# Reading a minibinder's interface with a DUF866 domain protein

The starting design is a 64-residue minibinder that rests its first and third helices against a DUF866 domain protein, on a patch of strands and loops rich in acidic and aromatic side chains.

Target sequence: MLALIWLLVRVTNLRPDDTEANPFWYTFKVQCTSCRETHANWVGVNRFEQNEMSGSRGEANFVWKCKNCKREASASIKAAPSSYEQSEPAKPKNILEFDCRGLEFVDFKPEGEWLAEGLESGSKFTEIDLSEGEWFDYDEKAGDEVSIKDIKWEIKRA

Starting design: SIRIILRIISQLKNIESFSDEELVALVIEIEEEIEKTDNKQARRLYKKLLRITNEVLEERARNQ

In silico complex, binder last:
Amino acid sequence: MLALIWLLVRVTNLRPDDTEANPFWYTFKVQCTSCRETHANWVGVNRFEQNEMSGSRGEANFVWKCKNCKREASASIKAAPSSYEQSEPAKPKNILEFDCRGLEFVDFKPEGEWLAEGLESGSKFTEIDLSEGEWFDYDEKAGDEVSIKDIKWEIKRA
Amino acid sequence: SIRIILRIISQLKNIESFSDEELVALVIEIEEEIEKTDNKQARRLYKKLLRITNEVLEERARNQ
């Protein structure tokens, strides 16, 4: 489970821009559960890709071989992400559920493009970039600034 | 910087009270900030504010 707690100012319904035509790539750090080696590089996982596992054991969104112990591991995203709503105070919300076998995700960063709407105005905001930990814009309908900041997340067992 | 962006947004809330000369001065300021900034998000936002300011000037020109 990936849970978010973010401070939204005058925007709501924050979600990855995640469609089959343009998949969102969730960026994680991976640790092997067999040898506990953490992979040096960030990995990307999308919920539409199907990759074969060895030995005809079916498919997963992400298939990975530990460089240290050579064991194969996998992860699959179980459903479309949930949207994160504005609240006062900001509250944690589980937005993504995944099934991991032989690996754990131990860190996350909000790469990719996000979507949101003006809290009262309904103005659409697309191509939201959260990679620097914050985002600001102008809501023309509301006549006011909007922002997303204080970005925090937690990866936890279901 | 974010302070300049927030000030320009505040000015836009009262844009109808600005003279054409004041709007042209604002356009010039925004154009200068676009050239100065290395931050992609800031540049994108400045370009949005520039478009909005120019639309007001264009509307005024059509109504003359």

Helix 1 lies against target residues F136, Y138, D144 and E145, while helix 3 reaches from D129 to E140. Throughout, residues numbered above 64 are the target's and the rest are the binder's. All structures and changes in binding described here come from computation, not measurement. Each mutant is compared with the parent sequence, meaning the best design so far.

## 1. I2R

Binder residue I2, at the start of helix 1, rests against target F136. Does the I2R mutant retain less affinity than the parent sequence?

No, it is predicted to retain about the same, so I2 stays. Arginine still touches F136 and forms a salt bridge with E134, but repulsion from nearby target K149 may cancel the benefit.

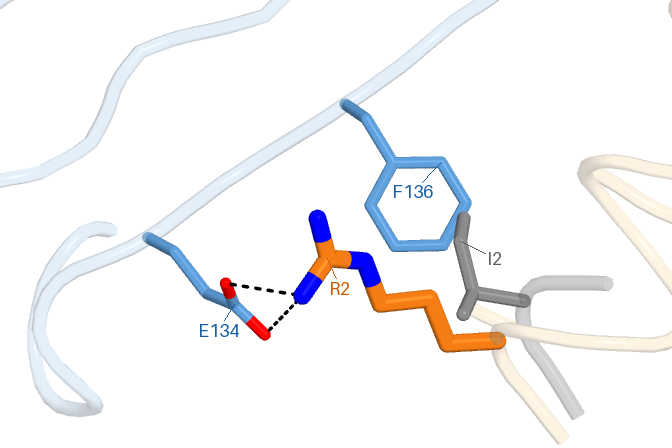
I2R beside E134 and F136, with the old side chain in gray, the new one in orange and target residues in blue. In every panel, a dashed line is a polar contact in that particular model; a bond that most other predictions lack is treated as absent in the text.

## 2. Q41R

In helix 3, Q41 leans on target W135 and hydrogen-bonds to the backbone of D129 and E134. Is the Q41R mutant a weaker or stronger partner?

Weaker, the prediction suggests, and it is set aside. Arginine pairs with D129, touches E132 and keeps the E134 bond, but leaves W135. The new charge pair apparently cannot replace that aromatic contact.

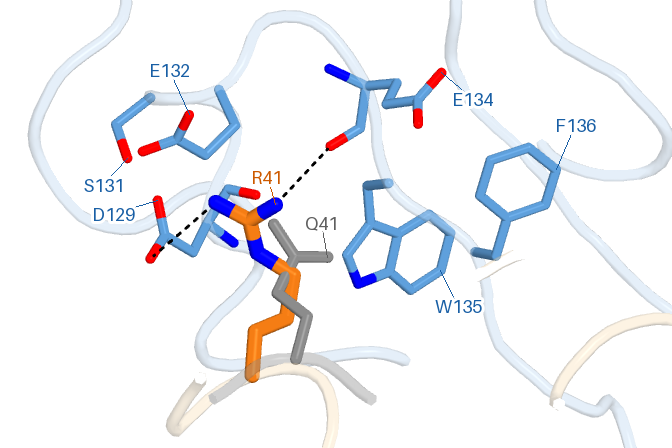
Q41R among target residues D129, E132, E134 and W135.

## 3. L6K

L6 in helix 1 lies against target E145. True or false: with L6K, the binder no longer binds as well as the parent sequence?

False; modelled binding is about equal, and L6 remains. Lysine keeps the contact and adds a salt bridge to E145, while binder I5 meets F136. The cost of drawing water away from the charges may offset their attraction.

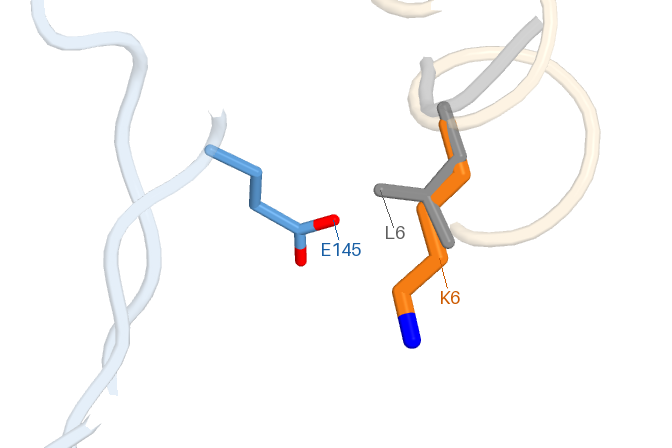
L6K next to target E145.

## 4. Q41M

Q41M puts a flexible, nonpolar side chain where glutamine touches W135 and bonds to the target backbone. Does this mutant retain less affinity?

No, its computed affinity is much the same, so the parent sequence stands. Methionine gives up both hydrogen bonds but lies against W135 and F136. Broader contact with the rings plausibly makes up the difference.

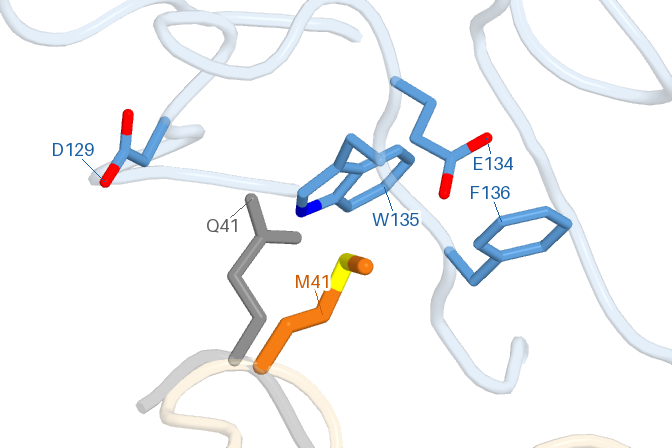
Q41M with target D129, E134, W135 and F136.

## 5. I2A

I2A trims the isoleucine touching target F136 to a methyl group. Does that make a weaker or stronger partner?

Stronger, by prediction, and this mutant becomes the parent sequence. Alanine still reaches F136. Binder R44 gains a salt bridge with E127, while K13 and K48 lose some packing. The same bridge appears with I2R without a net benefit, so the contacts do not clearly explain the gain.

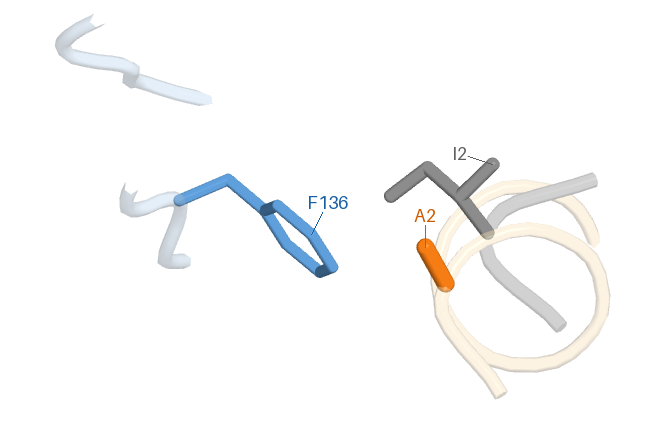
I2A beside target F136.

## 6. Q41N

In the new parent sequence, Q41 touches target D129 and W135 and bonds to the D129 backbone. True or false: Q41N leaves the binder binding less well?

True; predicted binding falls, and glutamine is kept. Asparagine preserves the backbone bond but loses the packing against both residues, probably because it is one carbon shorter. A new hydrogen bond from binder N39 to E132 does not appear to compensate.

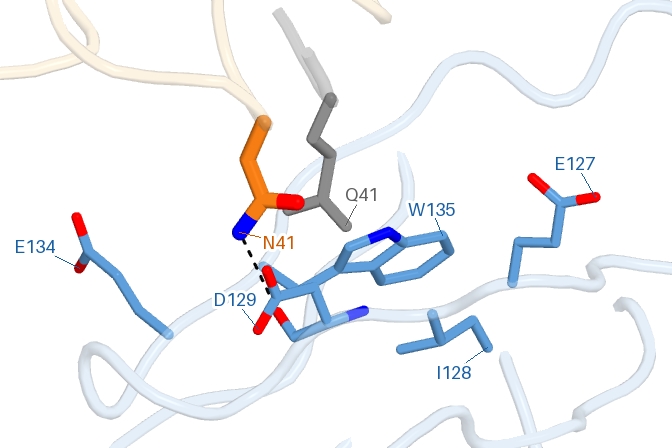
Q41N near target E127, D129, E134 and W135.

## 7. L49W

L49 in helix 3 sits against target Y138. Does the bulkier L49W mutant retain less affinity than the parent sequence?

No, it is expected to hold about as well, and leucine stays. Tryptophan finds no lasting target contact, but binder L12 and K13 now meet Y138, and I9 meets D137. Helix 1 may be supplying what position 49 gives up.

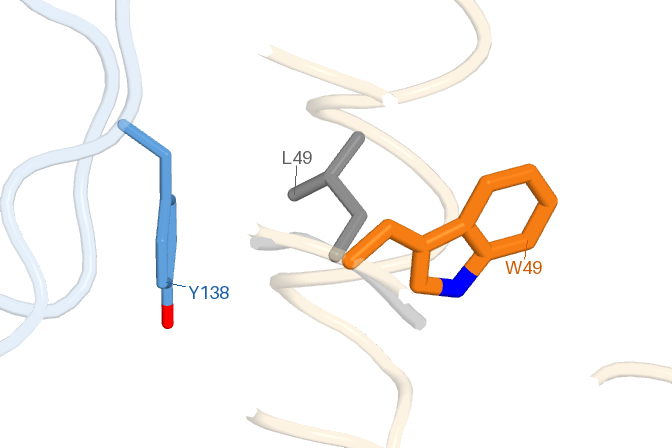
L49W with target Y138.

## 8. R51Y

R51 in helix 3 forms a salt bridge with E140, in a target loop. Is the R51Y mutant a weaker or stronger partner?

Far weaker in the model, so it is dropped. Tyrosine has no stable contact with the target, and binder R44 switches from E127 to D137. The likeliest cause of the decline is that a neutral ring cannot replace the positive charge facing E140.

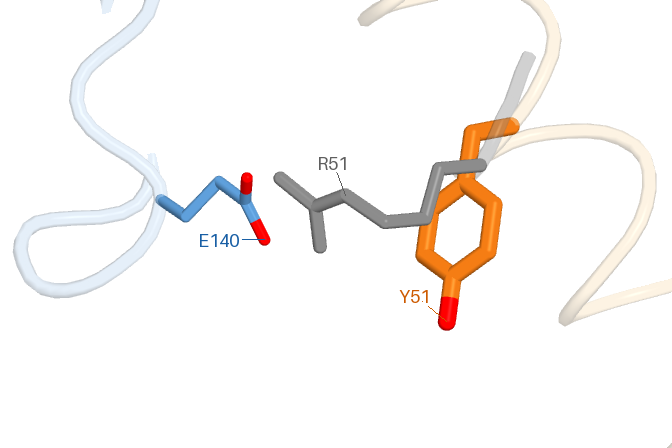
R51Y with target E140.

## 9. Q41V

Q41V places a short, branched side chain where glutamine meets target D129 and W135. True or false: this mutant no longer matches the parent sequence?

True; it is computed to bind less well, and Q41 remains. Valine only grazes F136, and among other shifts, binder I9 and L49 lose Y138. Arginine, asparagine and valine all forfeit W135 while methionine keeps it, which suggests that reaching this ring matters in these designs.

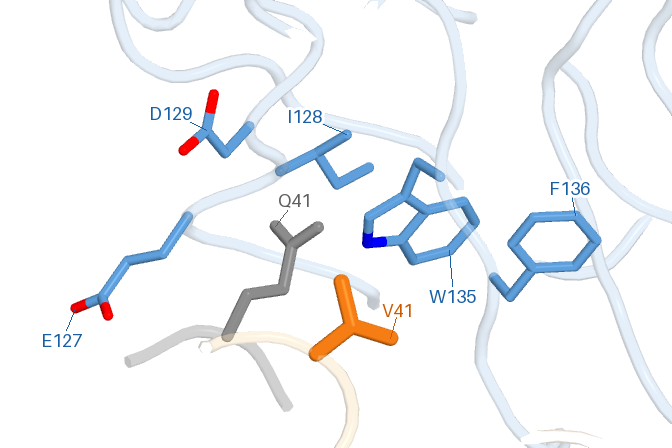
Q41V amid target D129, W135 and F136.

## 10. K13N

K13 in helix 1 makes salt bridges with target D144 and E145. Does the K13N mutant retain less affinity?

Yes, its predicted affinity is lower, so lysine stays. Asparagine offers only a hydrogen bond to D144. A short, neutral amide probably serves these adjacent acids less well than a long, positive side chain.

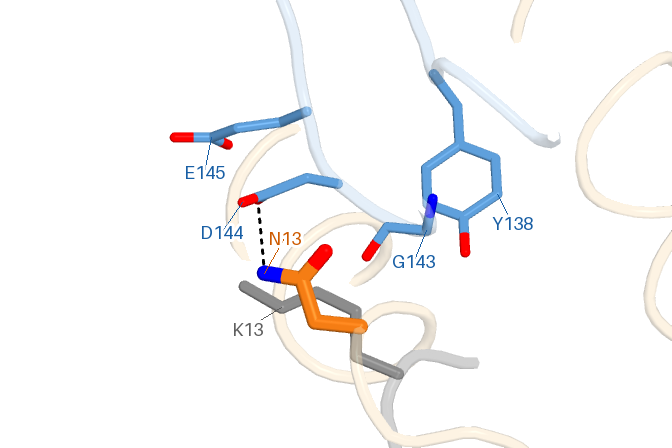
K13N near target Y138, D144 and E145.

## 11. I52R

I52 in helix 3 contacts target Y138 and E140. Is the I52R mutant a weaker or stronger partner?

Stronger, according to the prediction, and the parent sequence becomes I2A+I52R. The arginine itself holds no steady target contact. Instead, binder I9 gains F136 and D137, and L12 meets Y138 as L49 leaves it. The benefit may come from a reseated helix 1 or from general attraction to an acidic surface, but L49W produces a similar shift without a gain, so the cause is uncertain.

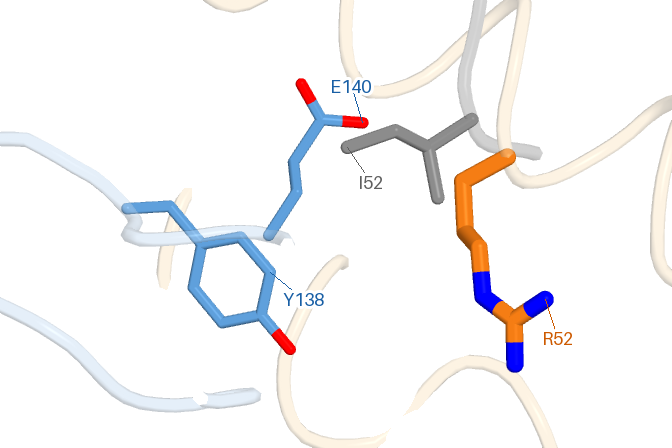
I52R with target Y138 and E140.

## 12. R51A

R51 still pairs with target E140 and now has another arginine beside it. True or false: with R51A, the binder falls short of the parent sequence?

True; modelled binding is far poorer, and R51 is kept. Alanine loses the salt bridge and makes no persistent contact of its own. Two very different substitutions now share this result, pointing to a specific charge pair that neighboring R52 does not replace.

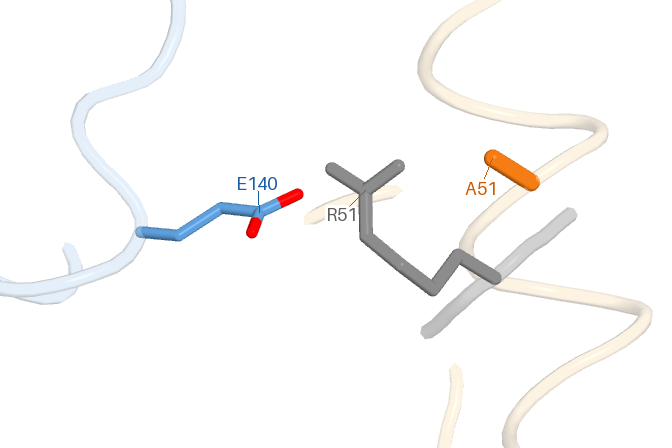
R51A with target E140.

## 13. K48M

K48 in helix 3 forms a salt bridge with target D137, bonds to the Y138 backbone and touches E140. Does the K48M mutant retain less affinity?

No, it is predicted to hold more, and the substitution joins the parent sequence. Methionine lies along Y138 and E140, while binder R44 leaves E127 to pair with D137, and L45 loses its D137 contact. The binder seems to gain nonpolar packing while still giving D137 a positive partner.

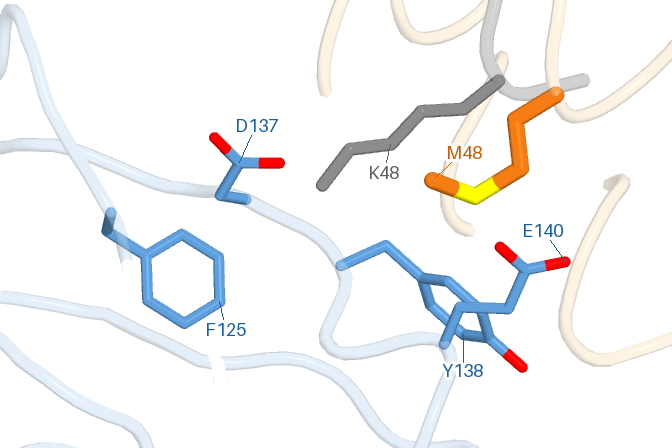
K48M among target F125, D137, Y138 and E140.

## 14. A2R

Binder A2 now only brushes target E134. Is the A2R mutant a weaker or stronger partner?

Apparently neither, as computed, so alanine stays. Arginine forms a salt bridge with E134 and touches F136, but binder I5 loses its own contact with F136. These changes may roughly balance.

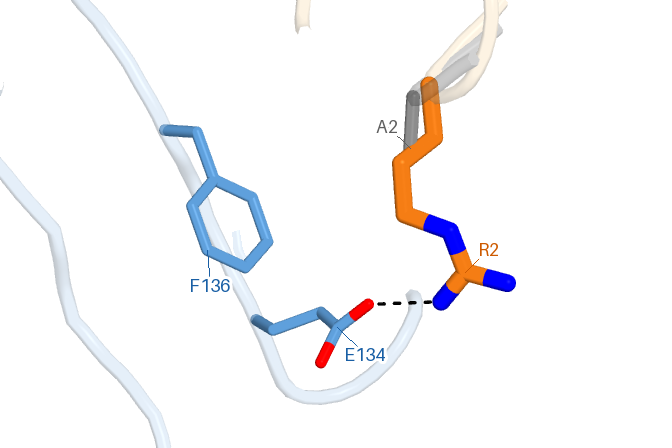
A2R beside target E134 and F136.

## 15. L6D

In the current parent sequence, L6 rests on target F136. True or false: with L6D, the binder no longer binds as well?

True; expected binding is weaker, and leucine is retained. Aspartate scarcely reaches F136 and brings negative charge toward an acidic surface. The earlier tolerance of lysine suggests that short reach or the sign of the charge is the trouble.

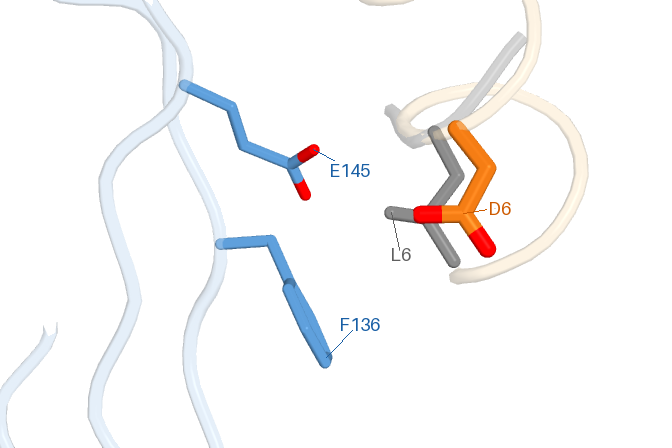
L6D near target F136 and E145.

## 16. N54H

N54 in helix 3 has no sustained contact with the target. Does the N54H mutant retain less affinity?

No, predicted affinity is about unchanged, and the substitution is not carried forward. Histidine also stays clear of the target, although binder A2 regains F136. The position probably lies too far from the interface for this swap to matter.

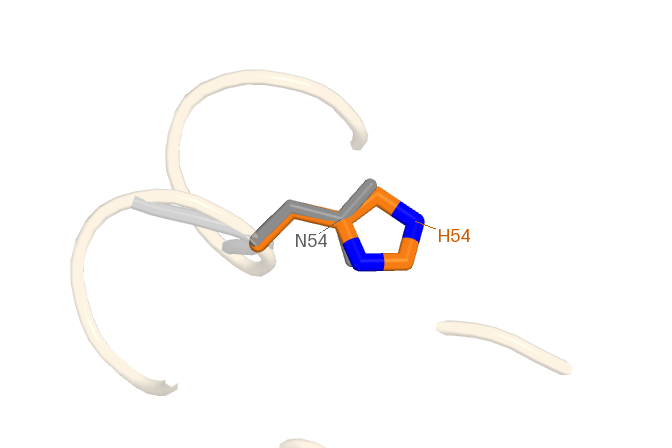
N54H, with no target residue close enough to draw.

## What this target wants from a binder

The best design of the series is I2A+K48M+I52R. It is predicted to bind far better than the start, and its interface is modelled with confidence.

Final sequence: SARIILRIISQLKNIESFSDEELVALVIEIEEEIEKTDNKQARRLYKMLLRRTNEVLEERARNQ

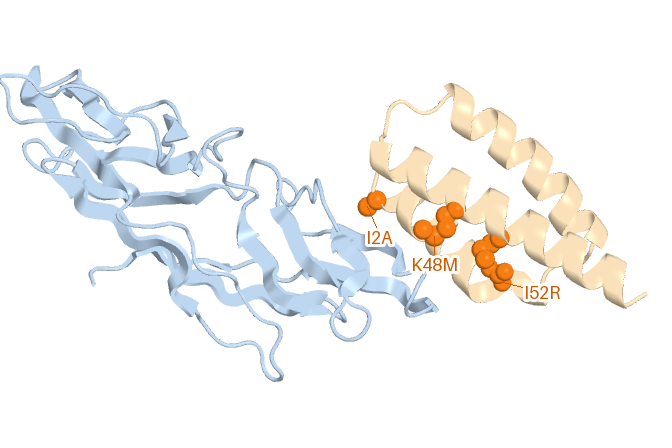
The final complex, with the target in pale blue, the binder in pale orange and side chains that differ from the start as orange spheres.

The predictions favor nonpolar side chains over the target's aromatic rings. Binder I5, L6 and I9 cover F136, while I9, L12 and M48 meet Y138, with methionine preferred to lysine at 48. Around them, positive side chains answer the target's acids: above all R51 at E140, then K13 at D144. K40 and R44 pair with E127 and D137, though neither is tested by substitution.

At binder position 41, the predictions favor glutamine, which in the final model bonds to D137 and the F136 backbone; methionine does about as well in the starting design. They also prefer alanine at 2 and arginine at 52 to the original isoleucines, for reasons the contacts leave open. They argue against removing the charge at 51 or 13, placing aspartate at 6, or using arginine, asparagine or valine at 41. An added salt bridge alone is no assurance of better predicted binding.